User: The target is a tyrosine-type recombinase/integrase from Campylobacter ureolyticus.

Target sequence: MKKKNDFDLELFIELALCTGARLEGILNIKKKDLSLSSQSVNITDFKTKNSDKKRYTGFLSDEALNLINKVYNTLSPNDFLINKPYATIKNVVQPLLNKLFNQGLANDDFANRVVIHTLRHTFASHLAIKGTPILTIKKLMNHSDINHTLRYAKLAPDSGKDMVKKLYN

Starting minibinder: MKYYIGKATIPFDGEEKEFILVVKIKNPDGSYTLKPVDIPPELSESTARRLFAFFNSGFYEKRLAELKAQGKSEEEIAEILKEEFN

Here is the predicted structure of the unmutated complex.
């Protein structure tokens, strides 16, 4: 079969890599939720029961923005960026992850298997490793409880000495 | 265990070929095998490379935790990870 890129799959992956949003949140993004000038996106959190945290701000990578720009002017404000059902995207993405990352793993090897939610966990881990302040990670992940964010705290670099050195310079 | 070394030139079909993505697999005897990654036709090369790079740091973190659990010193861990992820 000749190579034929799946635009919706590509956009889903690039959005997951830069927002860490849950699958449902990514699939609910509409054109009107985007701010190209701010390089940001308003995301709906379908899991939270806190009405103040139902919507939150994510930020777009240059790669995600490049894909969005290819279709932006063809969309109406209420159009979804990815017009595919949840099950359709799940049934494409998980087999792809299995082929790329899970070969040779037992089905019950939960510690090592890459699943769609692994994208979100990895995003939070990368933020922590890069030294992102824990409260900023909390906001980017839309965590209502700081304890959900604190699981990543041990990944943060030890920066106390450097911070004191820089405090008055 | 396996992890990704990115773009590399490796022996393939009797000649040196450059691939945009190569995985390093540790064999049971302790040696390593280098294999090109078959990128699914649904993915562009750039997205595939970003996806692999994205997860490769997760493999690094997991390996770090394993080495700490084995009681390795910080110096031993640094040397092992440098070799494995170089």
């Amino acid at each position: 079969m000749k190579k034929k890129n799946d635009f919706d799959l590509e956009l889903f992956i690039e959005l997951a890599l830069c927002t860490g949003a849950r699958l449902e949140g990514i699939l609910n993004i509409k054109k009107k939720d985007l701010s190209l000038s701010s390089q940001s996106v308003n995301i709906t959190d379908f899991k939270t029961k806190n009405s103040d945290k139902k919507r939150y701000t994510g930020f777009l990578s240059d790669e995600a923005l490049n894909l969005i720009n290819k279709v932006y002017n063809t969309l109406s404000p209420n159009d979804f960026l990815i017009n595919k059902p949840y099950a359709t995207i799940k049934n494409v993405v998980q087999p792809l992850l299995n082929k790329l990352f899970n070969q040779g793993l037992a089905n019950d090897d939960f510690a090592n298997r890459v699943v769609i939610h692994t994208l979100r966990h990895t995003f939070a881990s990368h933020l922590a490793i890069k030294g992102t302040p824990i409260l900023t990670i909390k906001k980017l992940m839309n965590h209502s409880d700081i304890n959900h964010t604190l699981r990543y705290a041990k990944l943060a670099p030890d920066s106390g000495k450097d911070m004191v050195k820089k405090l008055y310079n | 265990m396996k992890y990704y070394i990115g773009k590399a030139t490796i022996p393939f079909d009797g000649e040196e070929k450059e691939f945009i993505l190569v995985v390093k697999i540790k064999n049971p005897d302790g040696s390593y095998t280098l294999k090109p990654v078959d990128i699914p036709p649904e993915l562009s090369e750039s997205t595939a490379r970003r996806l692999f790079a994205f997860f490769n740091s997760g493999f690094y973190e997991k390996r770090l935790a394993e080495l700490k659990a084995q009681g390795k010193s910080e110096e031993e861990i640094a040397e092992i990870l440098k070799e494995e992820f170089n």

All structures and binding effects here are computed predictions, not measurements.

Would the binder mutation Pro41→Gln make binding weaker or stronger?

Expert: Probably neither; the prediction is roughly equal. In a binder loop, Pro41 rests against target Lys3 and makes backbone hydrogen bonds with Lys4 and Asn5. Glutamine only grazes them, while binder Leu43 gains contact with target Ile13. The starting design remains the current lead.

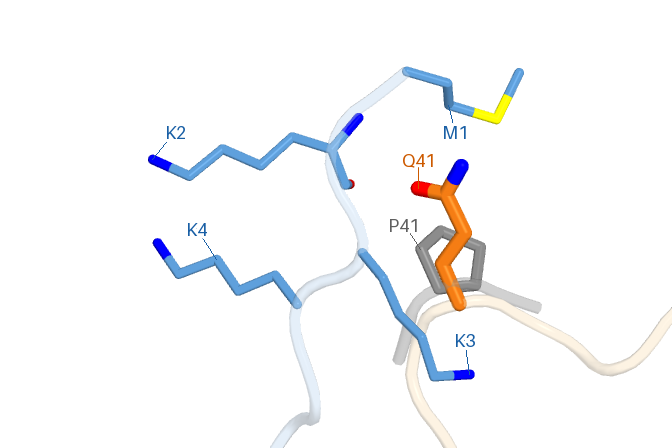
Pro41→Gln near target Lys3 and Lys4, with the old side chain gray, the new one orange and target residues blue. The close-ups each come from a single predicted structure, whose polar contacts are dashed; a bond that most other predictions lack is treated as absent in the text.

User: Would Arg50→Asn with Ala53→Glu be a gain or a loss?

Expert: Neither one, as modelled. On the binder's first helix, Arg50 forms salt bridges with target Glu14 and Glu63. The shorter, neutral asparagine keeps only a hydrogen bond to Glu14, and position 53 has no stable contact either way. The contacts don't explain why this is tolerated.

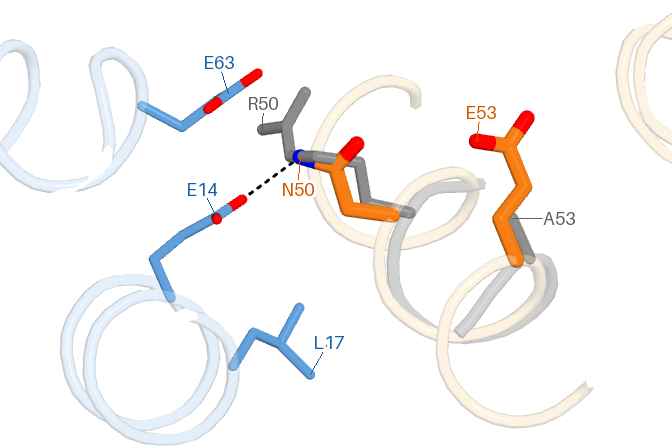
Arg50→Asn and Ala53→Glu, with target Glu14, Leu17 and Glu63.

User: Would Pro41→Ser bind better or worse than the current lead?

Expert: About the same, by prediction. The pose shifts, serine leans on target Lys4, and proline's backbone hydrogen bonds disappear. Together with the glutamine result, this suggests proline is dispensable here.

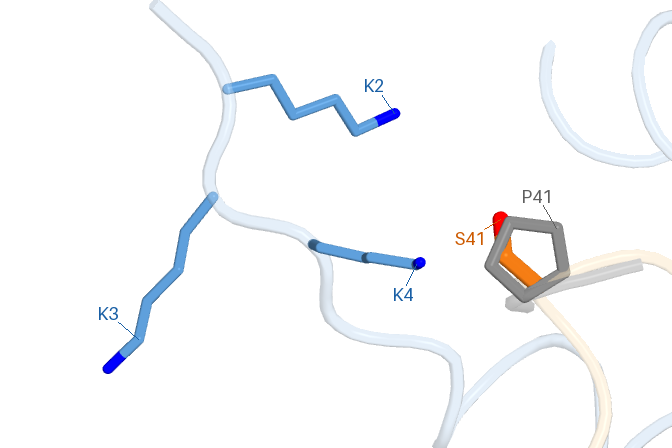
Pro41→Ser beside target Lys2, Lys3 and Lys4.

User: Would Leu43→Lys with Leu51→Met bind weaker or stronger?

Expert: Far weaker, the prediction says. Binder Leu43 sits against target Leu9 and Leu96, and binder Leu51 against target Phe101. The candidate has no reliable modelled placement, so its contacts are unknown. Putting a charge among leucines is plausibly costly, but neither mutation is tested alone.

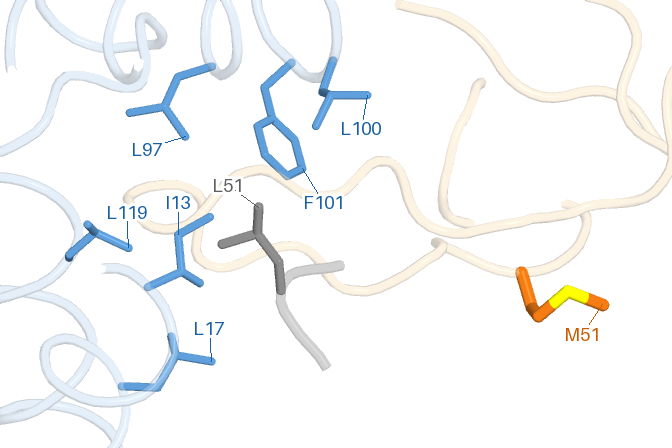
Leu51→Met laid onto the earlier pose, near target Leu100, Phe101 and Leu119.

User: Is Asp38→Glu a gain or a loss?

Expert: Neither is predicted. Both acidic side chains merely brush target Leu100 from the binder's loop, so the extra length seems to add nothing.

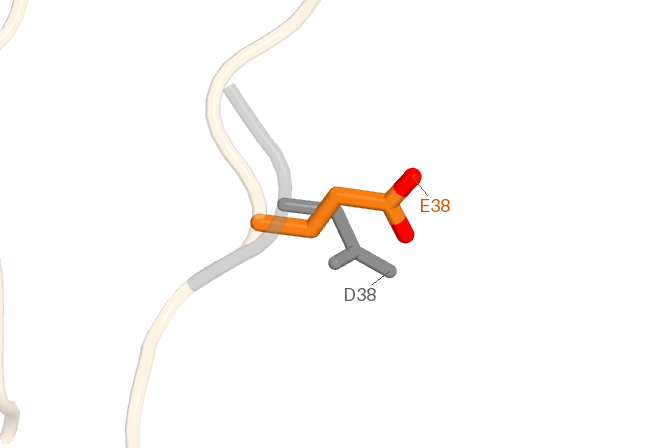
Asp38→Glu, with no target residue close enough to draw.

User: Would Ala53→Glu, Phe59→Leu and Lys62→Glu together bind better or worse?

Expert: Neither; computed binding is about the same, so the starting design stays. The pose shifts, and binder position 62 loses its hydrogen bonds to target Asn112 and the Ala111 backbone, suggesting they are not essential here. Binder positions 53 and 59 make no lasting contact before or after.

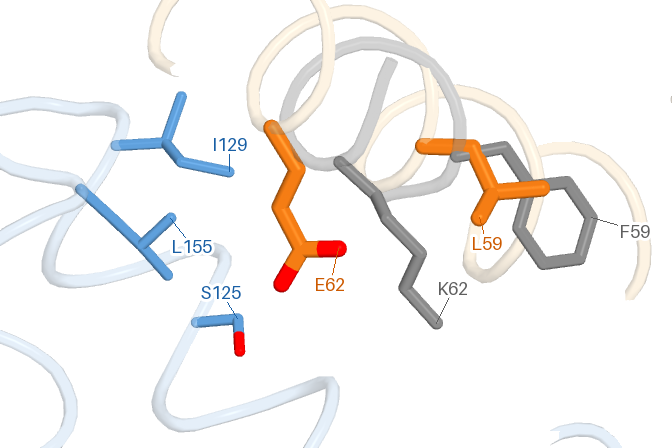
Lys62→Glu and Phe59→Leu, with the old binder laid onto the new pose, and target Ser125, Ile129 and Leu155.

User: Would Phe54→Leu, Ser57→Thr and Glu83→Lys make binding weaker or stronger?

Expert: Stronger, by prediction, and this candidate becomes the current lead. On the first helix, Leu54 keeps target Leu17, Thr122 and His126 but gives up Leu119 and Phe123. Thr57 loses serine's hydrogen bond to target His126, yet now lies against Ser125 and Ile129 as well, perhaps through its added methyl group. Position 83, on the second helix, has no steady contact. No single mutation can take the credit.

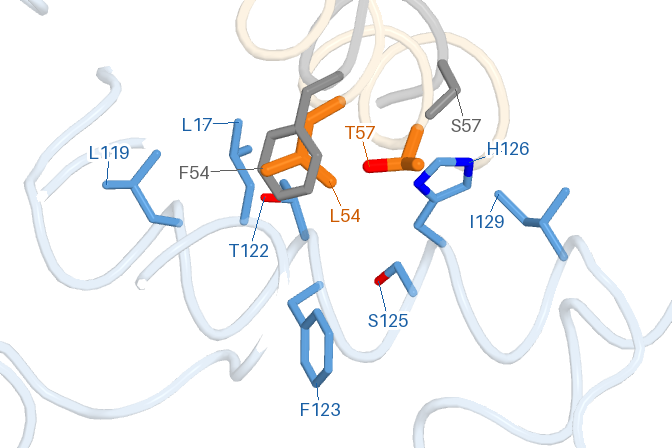
Phe54→Leu and Ser57→Thr among target Leu17, Thr122, Ser125, His126 and Ile129.

User: Would Gly58→Phe be a gain or a loss?

Expert: A predicted gain, and it joins the current lead. Glycine offers the target no stable contact, whereas the ring reaches target Asn112, Val114 and Thr118. It probably fills unused space, and replacing glycine may also steady the binder's helix.

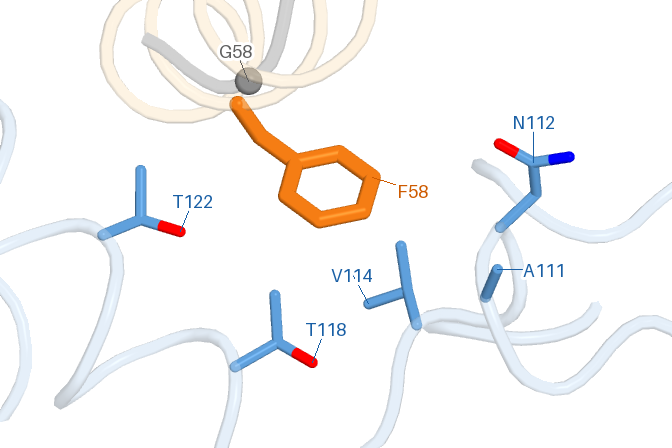
Gly58→Phe beside target Asn112, Val114 and Thr118.

User: Would Val37→Tyr, Leu43→Val and Thr47→Gln bind better or worse?

Expert: Worse than the current lead, as modelled. Tyr37 adds hydrogen bonds to the target backbone at Lys99 and Leu100, and Gln47 still engages target Glu10, Ile13 and Glu14. However, the smaller Val43 loses target Leu9 and Glu10, keeping only Leu96. Binder Glu42 and Ser44 also lose their hydrogen bonds to target Asp6 and Glu10, respectively. A loosened loop may outweigh the additions.

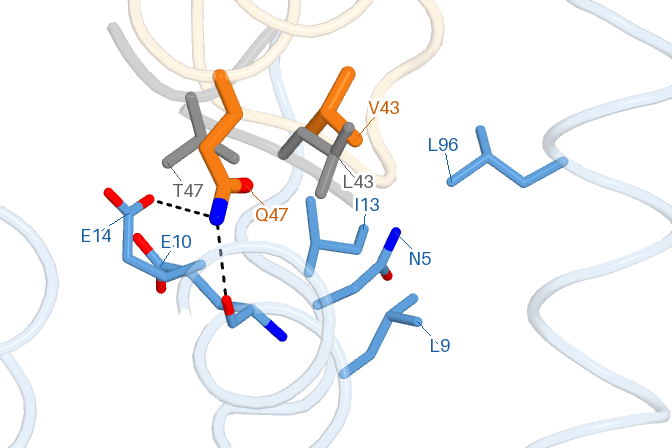
Thr47→Gln and Leu43→Val near target Leu9, Glu10, Glu14 and Leu96.

User: Would Glu61→Asp bind weaker or stronger?

Expert: Weaker is the expectation. From the first helix, Glu61 hydrogen-bonds to target His121 and Ser125. Aspartate keeps Ser125 and touches Leu155 but loses His121, probably because it is too short.

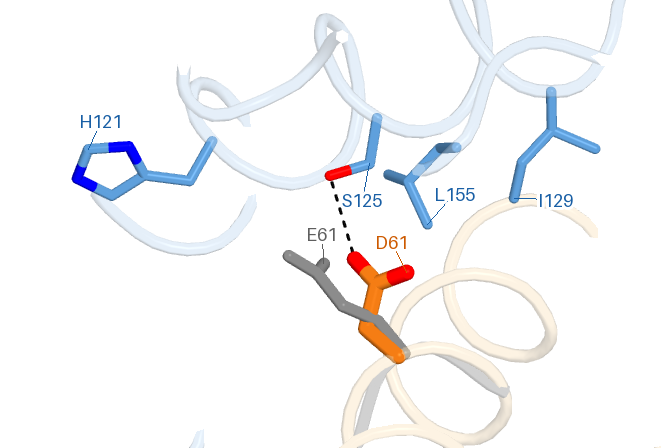
Glu61→Asp with target His121, Ser125 and Leu155.

User: And Glu61→Gln, gain or loss?

Expert: A computed loss, so Glu61 stays. Glutamine touches target Leu155 but bonds to neither His121 nor Serine 125. Since aspartate preserves the charge and glutamine the length, this site appears to need both.

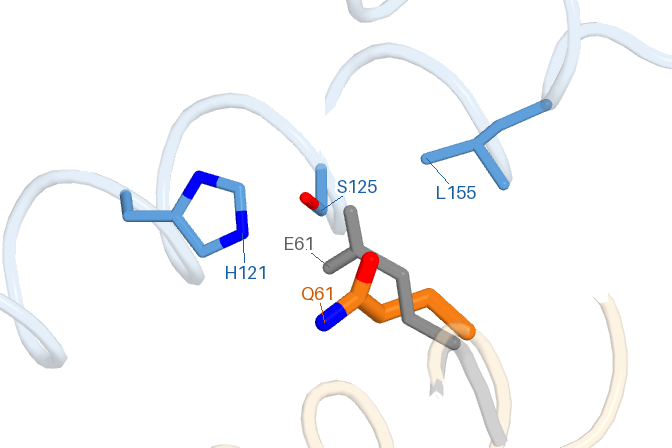
Glu61→Gln with target His121, Ser125 and Leu155.

User: Would Leu54→Phe with Phe59→Leu bind better or worse?

Expert: Neither; predicted binding is about level, and the current lead stands. Phe54 picks up target Val114 and Thr118 but drops His126, while binder Phe55 loses target Thr118 and Leu119. Position 59 gives up only a faint touch on target Phe101. Packing seems redistributed rather than improved.

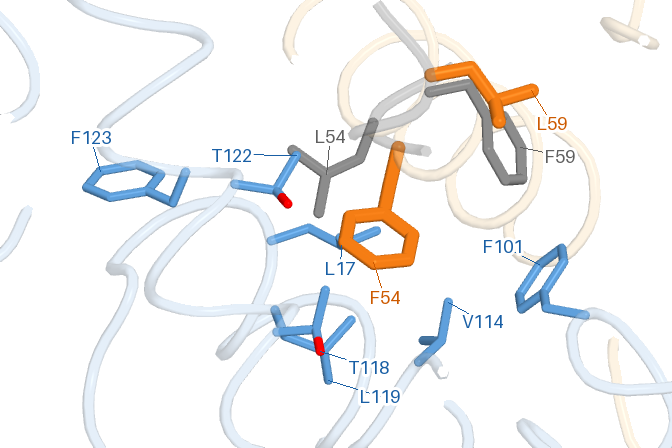
Leu54→Phe and Phe59→Leu near target Phe101, Val114, Thr118 and Leu119.

User: Would Ala53→Glu with Lys68→Glu bind weaker or stronger?

Expert: Stronger, according to the prediction, and both enter the current lead. On the first helix, Lys68 skims the like-charged target Lys154, whereas Glu68 forms a salt bridge with it. Glu53 comes just within reach of target His126 and Lys130, where alanine has no stable contact. Turning repulsion into attraction is a plausible explanation, though neither mutation is isolated.

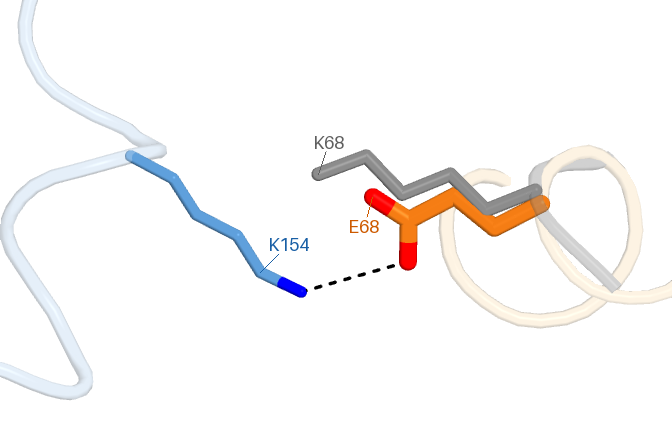
Lys68→Glu beside target Lys154.

User: Would Thr57→Ser with Phe58→Gly be a gain or a loss?

Expert: A modelled loss. Serine retains target His126 but sheds Thr122, Ser125 and Ile129, and glycine gives up the ring's contacts with target Asn112, Val114 and Thr118. This fits the earlier sign that bulk at binder position 58 helps.

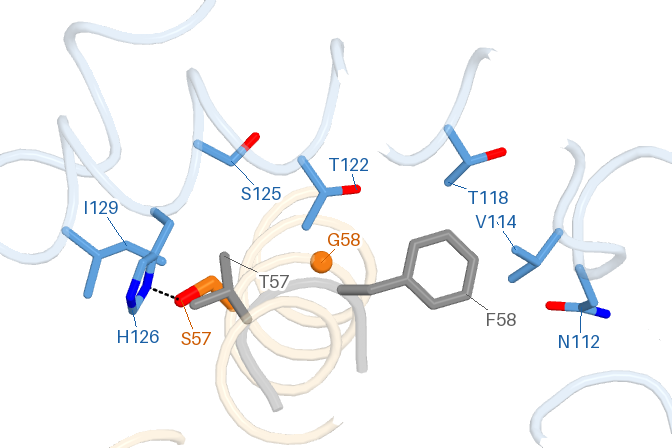
Thr57→Ser and Phe58→Gly near target Val114, Thr118, His126 and Ile129.

User: Would Pro41→Tyr with Lys62→Glu bind better or worse?

Expert: Worse, by prediction, so neither is kept. Tyrosine lies against target Lys2 and still has a hydrogen bond to Asn5. Glu62 loses lysine's bond to the target's Ala111 backbone and hardly reaches Asn112. Earlier candidates tolerate Glu62 or other replacements for Pro41, so the cause is unclear.

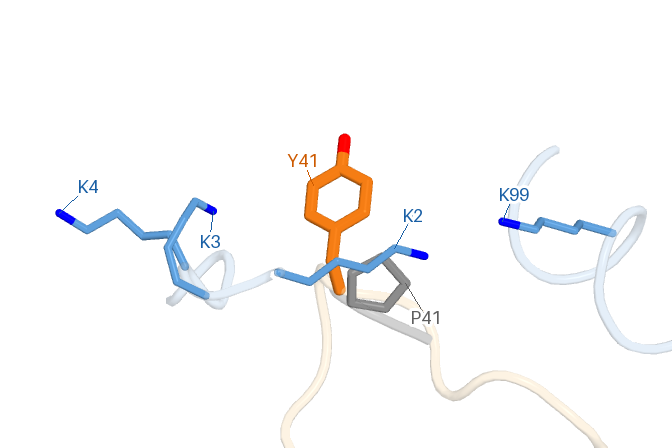
Pro41→Tyr near target Lys2, Lys3, Lys4 and Lys99.

User: Which design comes out best overall?

Expert: The one carrying Ala53→Glu, Phe54→Leu, Ser57→Thr, Gly58→Phe, Lys68→Glu and Glu83→Lys. Its predicted binding is far better than the starting design's, and its interface is modelled with confidence.

Final sequence: MKYYIGKATIPFDGEEKEFILVVKIKNPDGSYTLKPVDIPPELSESTARRLFELFNTFFYEKRLAELEAQGKSEEEIAEILKKEFN

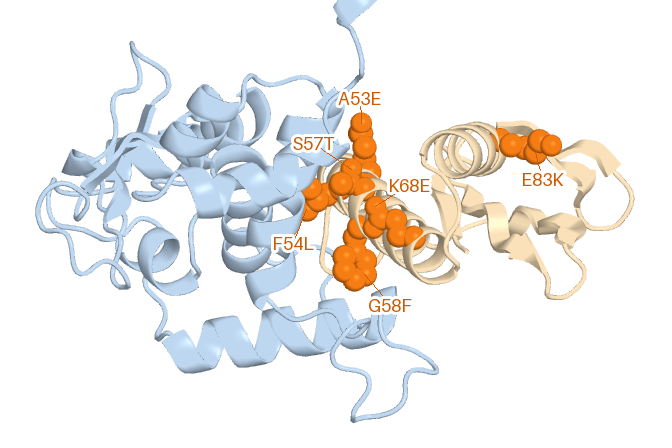
The final complex, with the target pale blue, the binder pale orange and side chains that differ from the start as orange spheres.

User: What does this target want from a binder?

Expert: The predictions favor a hydrophobic face on the binder's first helix. Leu51, Phe52 and Phe55 cover target Phe101, position 54 appears to accept leucine or phenylalanine, and Phe58, the only improvement shown alone, reaches target Val114 and Thr118. Binder Thr57 extends this face toward target Ile129.

Around it, they favor matched polar groups: a full-length glutamate at 61 for target His121 and Ser125, and probably an acid at 68 for target Lys154. Binder Ser44 and Thr47 hydrogen-bond to target Glu10, while binder Leu43 holds the loop against target Leu9 and Leu96. Binder positions 38, 50 and 59 seem more forgiving.

The predictions argue against shortening or neutralizing Glu61 and against leaving glycine at 58. Less certainly, since those mutations come with others, they also disfavor a charged or smaller side chain at 43.